The target is a putative transcriptional regulator from Listeria.

Target sequence: MMKMDNIGYLFMNCSKKLKYELNEALMMKNITIQQWTVMNQVELNNSWGKTSTSVEIGKNLDMDKPTISGIVKRLEKKGYIIKERNIEDNRSYYLQLTSDGKHIVQACQQLSDEIVKFFLKPLTKHEITNLQNILMKLNKEEF

Starting binder sequence: SDGLTLEEKENFVDKRLGRLYDLKGLFDASNDVSEKRAIAKEMGEILDEIPAYIKRFGFNEKEYRKEYNSFKSSYEEFRAELS

Backbone model:
Amino acid sequence: MMKMDNIGYLFMNCSKKLKYELNEALMMKNITIQQWTVMNQVELNNSWGKTSTSVEIGKNLDMDKPTISGIVKRLEKKGYIIKERNIEDNRSYYLQLTSDGKHIVQACQQLSDEIVKFFLKPLTKHEITNLQNILMKLNKEEF
Amino acid sequence: SDGLTLEEKENFVDKRLGRLYDLKGLFDASNDVSEKRAIAKEMGEILDEIPAYIKRFGFNEKEYRKEYNSFKSSYEEFRAELS
Repeated sequence: MMKMDNIGYLFMNCSKKLKYELNEALMMKNITIQQWTVMNQVELNNSWGKTSTSVEIGKNLDMDKPTISGIVKRLEKKGYIIKERNIEDNRSYYLQLTSDGKHIVQACQQLSDEIVKFFLKPLTKHEITNLQNILMKLNKEEF
Repeated sequence: SDGLTLEEKENFVDKRLGRLYDLKGLFDASNDVSEKRAIAKEMGEILDEIPAYIKRFGFNEKEYRKEYNSFKSSYEEFRAELS
């Protein structure tokens, strides 16, 4: 029989499996899922008219400072992110995607959509619809 | 001759750092001691591999030191929890 918190473990295990598949596929684009996630967050913030520092991006993604610093350095080296000096604080910088960075984010999104579709293959169309509705309800809760 | 481009070499290291990030999150989320032991074992193996790849590829170790040491510290904490 199922333990009291078995559904929580199932959520975490499914997330682990999906993340593994996404990361393996993204390596074909020479990008890790963490790198793609950081670029998505930079683009998201910029789309709302905000520019963000590495610290702010790390906070958004619950990444510690050494982790976000390493990821940003790698993305800058790949030519996907540039740093622009913060007008209000000359000791900090804001992150921006380059043209190449925007293109790779889109390519990875298309690949992600294909991987998610394949991951959900064992489910019927009805089950997928129900799962989506359930996950949307859970994501609307503020915990 | 190793047959790898610079980008492929960098991705070998990046992939392992990304895996360490994922494993740390999985350890923190797990309530299963057997799963935790397997996660920590994989983290330890990757932590052993990264310095060898950095040296083999001729990369500047200092570029990776802070990130690597953060994961190694997490791993040592996990080992202590499981002891």

All structures here are modelled rather than measured, and every effect on binding is a prediction drawn from them.

## Mutant 1: Asp14→Leu

In helix 1 of the binder, Asp14 hydrogen-bonds to target Gln35 and lies against target Arg74, forming a salt bridge. After Asp14→Leu, the predicted affinity is far lower than that of the starting design, which remains the current lead. The mutant cannot be placed reliably on the target. Leucine can make neither polar bond, which probably explains the loss.

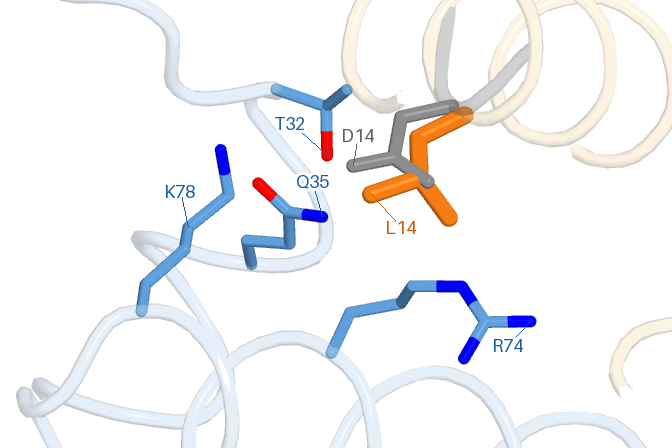
Asp14→Leu laid onto the earlier design's pose, with the old side chain gray, the new one orange, and target Thr32, Gln35, Arg74 and Lys78 blue. Each close-up shows one of several predicted models, with close polar atoms joined by dashes; the discussion ignores those that don't recur across predictions.

## Mutant 2: Lys15→Leu

The neighbouring binder residue, Lys15, pairs with target Glu24 and rests against target Met27. The Lys15→Leu variant is predicted to bind about as strongly as the current lead and is not kept. Leucine retains Met27 and reaches target Thr32, while the salt bridge disappears and binder Tyr21 loses target Thr67. The new packing may roughly offset these losses.

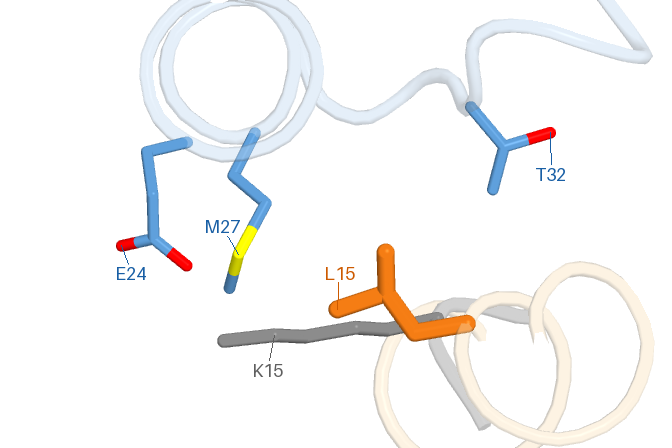
Lys15→Leu beside target Glu24, Met27 and Thr32.

## Mutant 3: Gly18→Tyr and Tyr64→Met

Binder Gly18, in helix 1, hydrogen-bonds through its backbone to target Gln34, while Tyr64, in helix 3, only grazes target Arg74. Our reading of Gly18→Tyr with Tyr64→Met is a large loss in predicted affinity. No dependable complex emerges. An aromatic ring may not fit where the backbone approaches the target so closely, although the two swaps cannot be separated here.

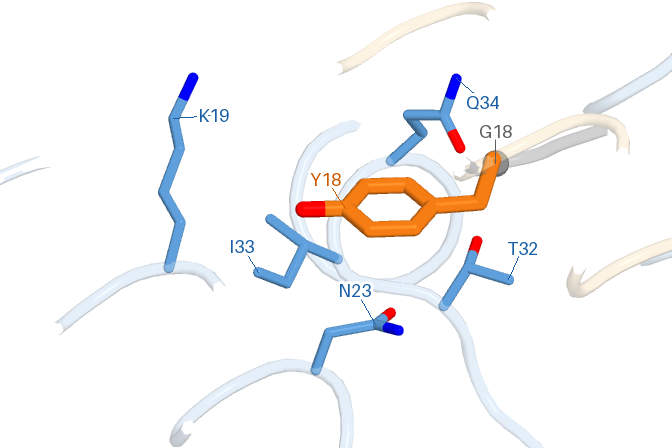
Gly18→Tyr among target Lys19, Asn23, Thr32, Ile33 and Gln34.

## Mutant 4: Ala29→Ser

Near the end of binder helix 1, Ala29 touches target Met12. After Ala29→Ser, the computed affinity is essentially the same, and alanine stays. The more polar serine makes no consistent contact with the target, suggesting that this small nonpolar contact contributes little.

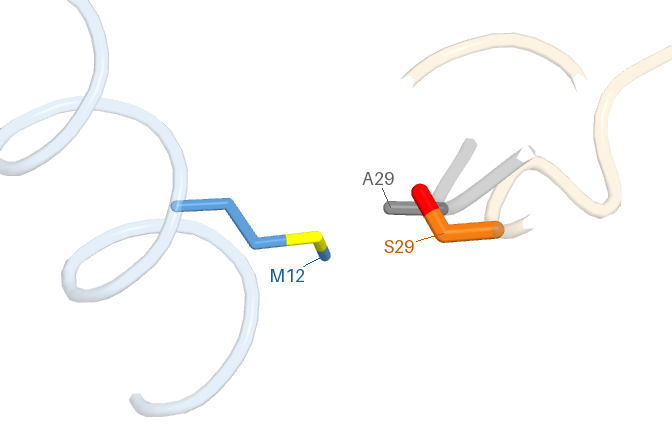
Ala29→Ser next to target Met12.

## Mutant 5: Gly18→Leu

Binder Gly18, the backbone partner of target Gln34, is now changed alone. The Gly18→Leu variant is expected to bind far less strongly than the current lead. Its position on the target is uncertain. Since leucine could in principle make the same backbone hydrogen bond, the likelier problem is the space its side chain needs.

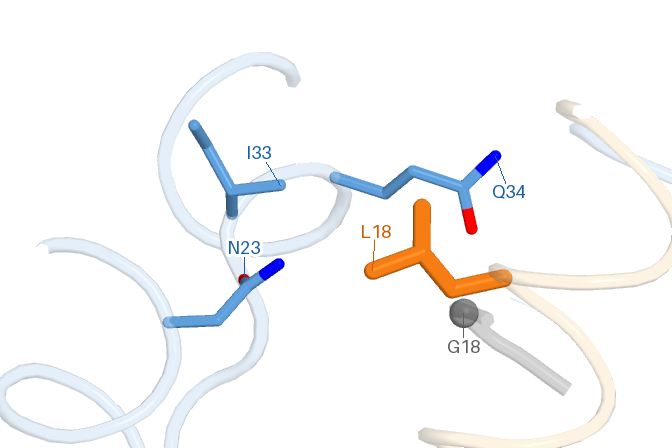
Gly18→Leu with target Asn23, Ile33 and Gln34.

## Mutant 6: Glu7→Ala and Glu67→Asp

Binder Glu7, early in helix 1, contacts target Asn30, and Glu67, in helix 3, lies across target Pro66 and Thr67. For Glu7→Ala with Glu67→Asp, the prediction is a large loss in affinity. The modelling settles on no convincing arrangement. Both side chains become shorter and may fall short of their partners, but neither swap can be singled out.

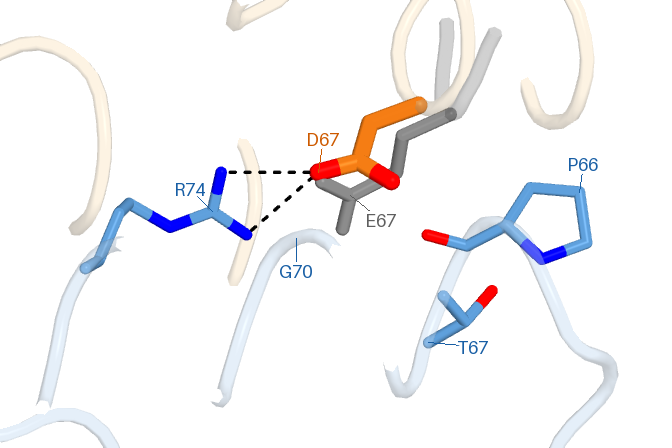
Glu67→Asp near target Pro66, Thr67, Gly70 and Arg74.

## Mutant 7: Leu26→Glu

Leu26, in binder helix 1, leans on target Lys16. After Leu26→Glu, the predicted affinity is higher, and this mutant becomes the current lead. Glutamate preserves the Lys16 contact, while binder Asp22 stops packing against target Lys19 but keeps their salt bridge. A negative charge plausibly suits these lysines better than a hydrophobic group does, although Glu26 forms no salt bridge in the model.

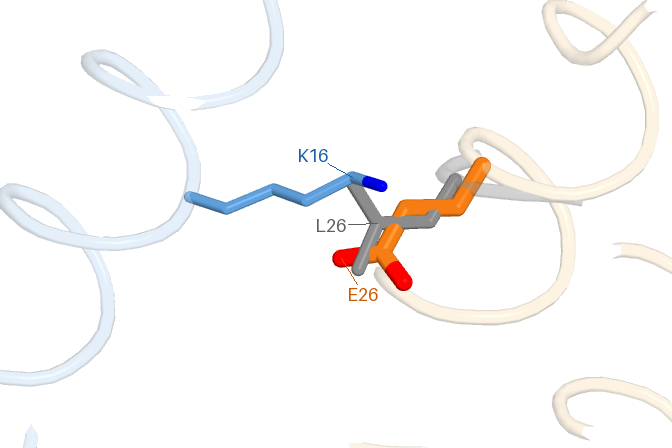
Leu26→Glu alongside target Lys16.

## Mutant 8: Asp14→Asn and Glu67→Trp

In the current lead, binder Asp14 and Glu67 both form salt bridges with target Arg74. The former also bonds to target Gln35, and the latter touches target Pro66 and Thr67. The variant carrying Asp14→Asn and Glu67→Trp is predicted to bind much less strongly. It yields no trustworthy complex. Removing both charges around the arginine is a plausible cause, as is the bulk of tryptophan.

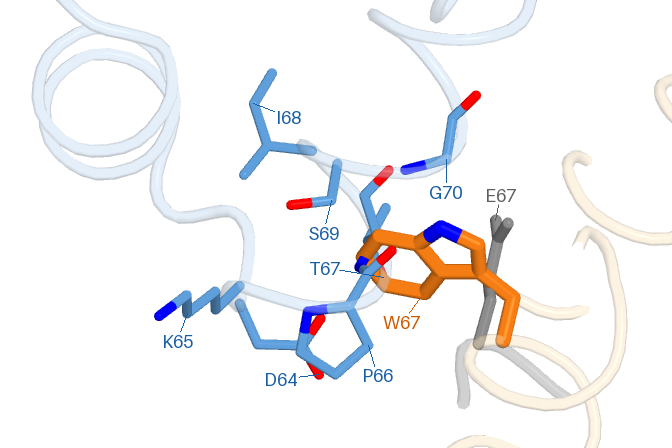
Glu67→Trp laid onto the earlier design's pose, with target residues Asp64 through Gly70.

## Mutant 9: Asp22→Val

Binder Asp22, in helix 1, makes a salt bridge with target Lys19 and a hydrogen bond with target Gln34. We read Asp22→Val as a large loss in computed affinity. The bound arrangement becomes uncertain. Valine supplies neither interaction, and its branched side chain is poorly suited to helices, so both effects may contribute.

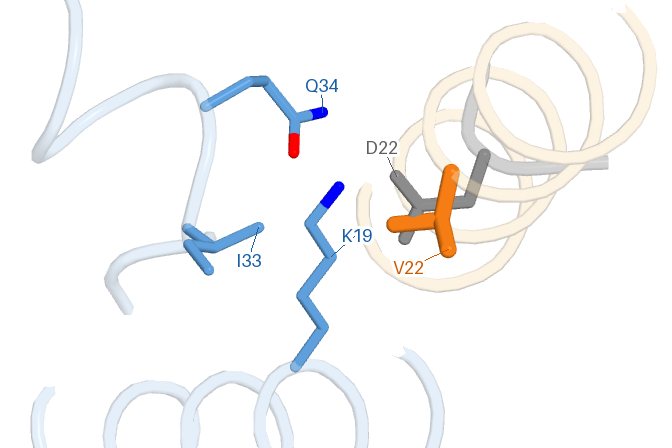
Asp22→Val facing target Lys19, Ile33 and Gln34.

## Mutant 10: Glu63→Gln and Glu67→Asp

In binder helix 3, Glu63 brushes target Lys73, while Glu67 engages target Pro66, Thr67 and Arg74. After Glu63→Gln and Glu67→Asp, the expected affinity is far lower. No contacts can be assigned with confidence. Aspartate keeps the charge at position 67 but is one carbon shorter, so reach may matter, although neutralising Glu63 could also be responsible.

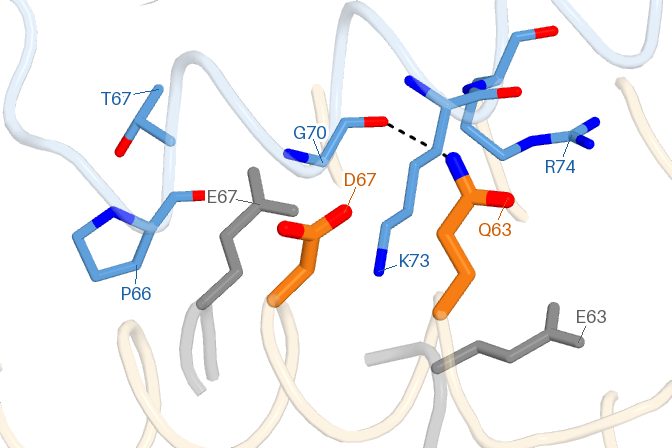
Glu67→Asp and Glu63→Gln with target Pro66, Thr67, Gly70, Lys73 and Arg74.

## Mutant 11: Glu7→Asn and Lys15→Leu

Binder Glu7 now touches target Asn30 and pairs with target Lys78, while binder Lys15 still contacts target Glu24 and Met27. The variant combining Glu7→Asn and Lys15→Leu is predicted to bind less strongly than the current lead. Asn7 keeps Asn30, Leu15 sits against target Asn23 and Met27, and binder Asp22 regains its packing against target Lys19. These contacts apparently do not make up for two lost salt bridges.

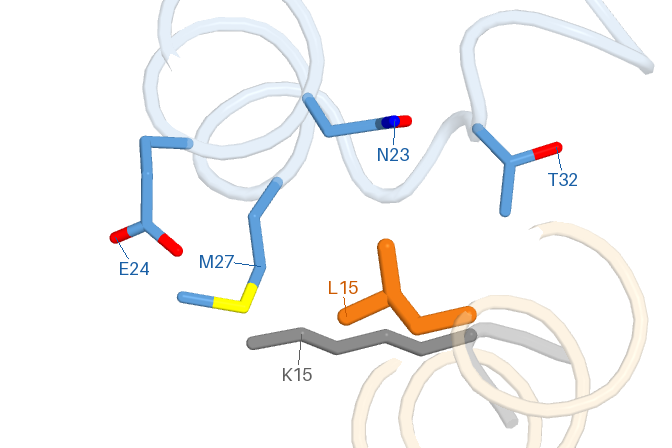
Lys15→Leu among target Asn23, Glu24, Met27 and Thr32.

## Mutant 12: Lys66→Asp

Binder Lys66, in helix 3, makes only glancing contact with target Pro66. Our reading of Lys66→Asp is a gain in predicted affinity, and the swap joins Glu26 in the current lead. Aspartate touches the proline just as lightly, so the contacts do not explain the gain. One possibility is longer-range attraction to this lysine- and arginine-rich stretch of the target.

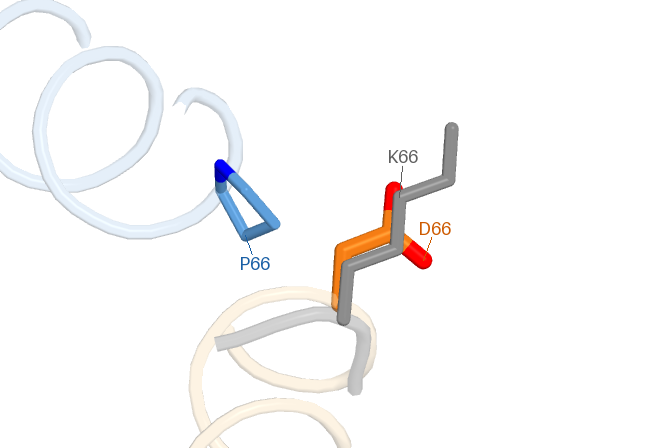
Binder Lys66→Asp beside target Pro66.

## Mutant 13: Gly18→Gln

Binder Gly18 still meets target Gln34 through its backbone. After Gly18→Gln, the modelled affinity is far lower. Glutamine contacts target Thr32, Ile33 and Gln34, hydrogen-bonding to the first and to the backbone of the other two. However, binder Asp22 loses its bond to Gln34, and binder Glu67 leaves target Pro66. Making room for the side chain seems to disturb more valuable interactions, so added contacts need not improve a design.

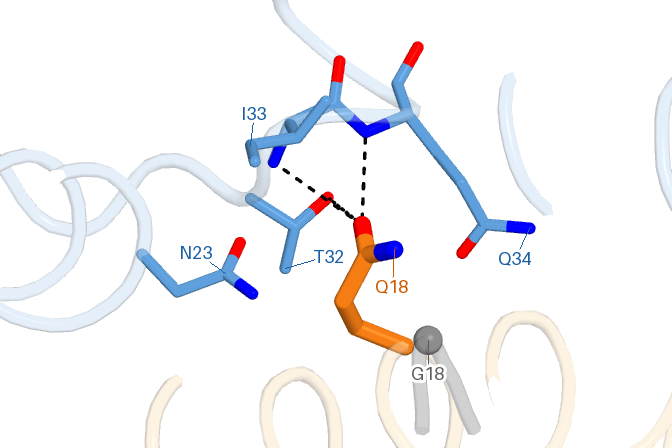
Gly18→Gln with target Asn23, Thr32, Ile33 and Gln34.

## Mutant 14: Tyr64→Asn and Glu67→Asp

Binder Tyr64 skims target Arg74, whereas binder Glu67 pairs with it and rests on target Pro66 and Thr67. The variant with Tyr64→Asn and Glu67→Asp is expected to bind far less strongly than the current lead. It has no well-defined placement. Large predicted losses in three different pairings cast suspicion on Asp67, though none isolates it.

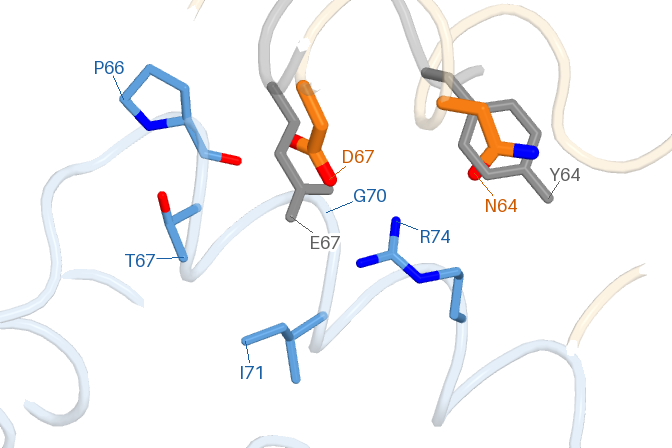
Glu67→Asp and Tyr64→Asn laid onto the earlier design's pose, with target Pro66, Thr67, Gly70, Ile71 and Arg74.

## Mutant 15: Glu7→Tyr and Tyr64→Arg

In the current lead, binder Glu7 touches and hydrogen-bonds to target Asn30, and binder Tyr64 just reaches target Arg74. For Glu7→Tyr with Tyr64→Arg, the prediction is a steep loss in affinity. The complex is too uncertain to interpret. Arg64 might repel Arg74, or Tyr7 might fit poorly, and both swaps make the binder less negative near a basic surface.

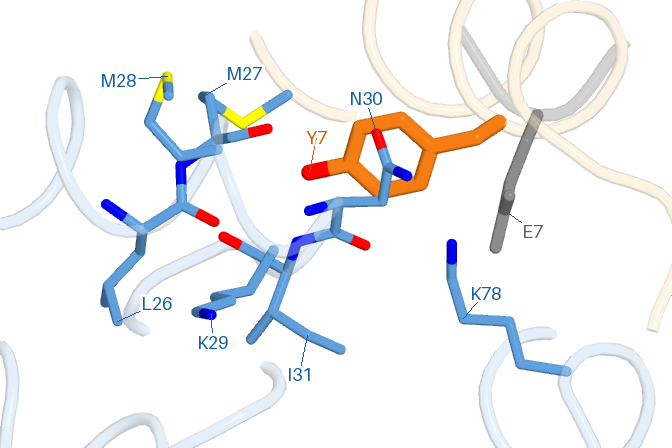
Glu7→Tyr laid onto the earlier design's pose, with target Leu26 through Ile31 and Lys78.

## Mutant 16: Lys15→Leu

Binder Lys15, still engaging target Glu24 and Met27, is changed alone in a background that now carries Glu26 and Asp66. After Lys15→Leu, the predicted affinity is lower. Leucine touches only Met27, and binder Asn11 loses both its Met27 contact and its hydrogen bond to target Asn30. The contact with target Thr32 seen in mutant 2 is absent, which may explain why a previously neutral swap now carries a cost.

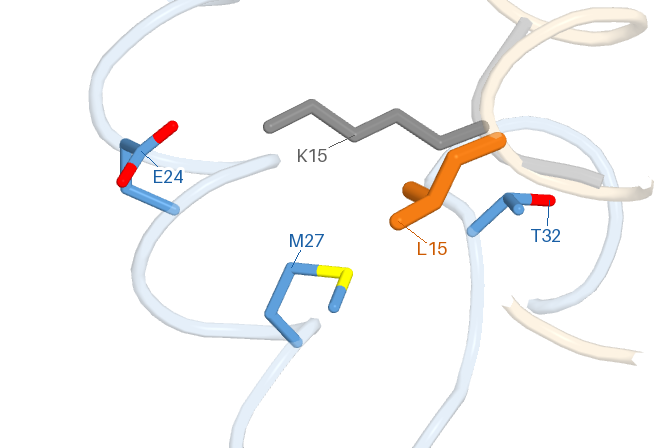
Lys15→Leu near target Glu24, Met27 and Thr32.

## Mutant 17: Lys15→Asn and Tyr21→Phe

In binder helix 1, Lys15 contacts target Glu24 and Met27, and Tyr21 lies against target Gln34, Met63 and Thr67. The variant with Lys15→Asn and Tyr21→Phe is predicted to bind more strongly and becomes the current lead. Asn15 exchanges the lysine's contacts for a hydrogen bond to target Asn23, while Phe21 keeps Gln34 and Met63. Binder Asn11 loses Met27 and its hydrogen bonds to target Asn30 and Lys78. The new bond, or a less polar ring beside methionine, may outweigh these losses, but the credit cannot be divided.

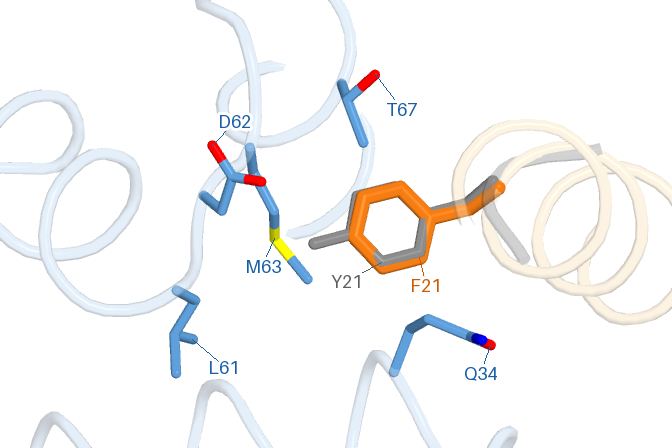
Tyr21→Phe with target Gln34, Leu61, Asp62, Met63 and Thr67.

## The final design and the target's preferences

Mutant 17 is the best design overall and is predicted to bind far more strongly than the start. It carries Lys15→Asn, Tyr21→Phe, Leu26→Glu and Lys66→Asp, and its interface is modelled with confidence.

Final binder sequence: SDGLTLEEKENFVDNRLGRLFDLKGEFDASNDVSEKRAIAKEMGEILDEIPAYIKRFGFNEKEYRDEYNSFKSSYEEFRAELS

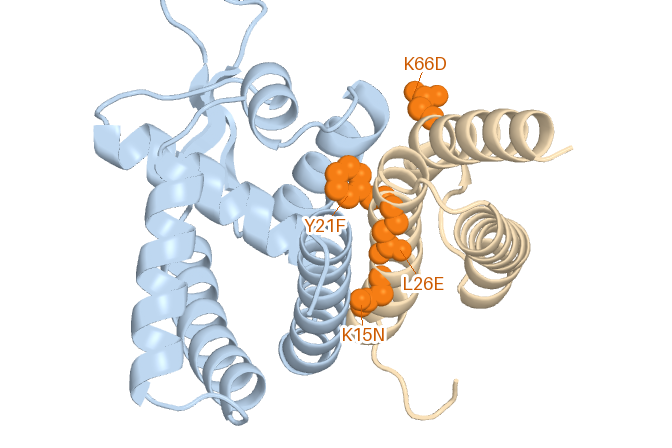
The final complex, with the target pale blue, the binder pale orange, and side chains that differ from the start as orange spheres.

The predictions favor an acidic binder whose first helix lies close against the target. At its centre, Gly18 bonds through its backbone to target Gln34. Two aspartates flank it: Asp14 engages target Gln35 and Arg74, and Asp22 engages target Lys19 and Gln34. An aromatic ring at binder position 21 covers target Met63, with phenylalanine favored in combination with Asn15. On helix 3, Glu67 appears to need its full length to span target Pro66, Thr67 and Arg74, while binder Ser70, never varied, bonds to target Asp64.

Around this core, the predictions favor negative charge at binder positions 26 and 66, and binder Glu7, Glu10 and Glu35 pair with target Lys78, Lys77 and Lys16, respectively. Binder position 29 accepts alanine or serine, whereas leucine at 15 is neutral at best. The changes the models most disfavor are a bulky side chain at 18, hydrophobic replacements for Asp14 or Asp22 and, on the evidence of paired swaps only, replacing Glu67 or Tyr64.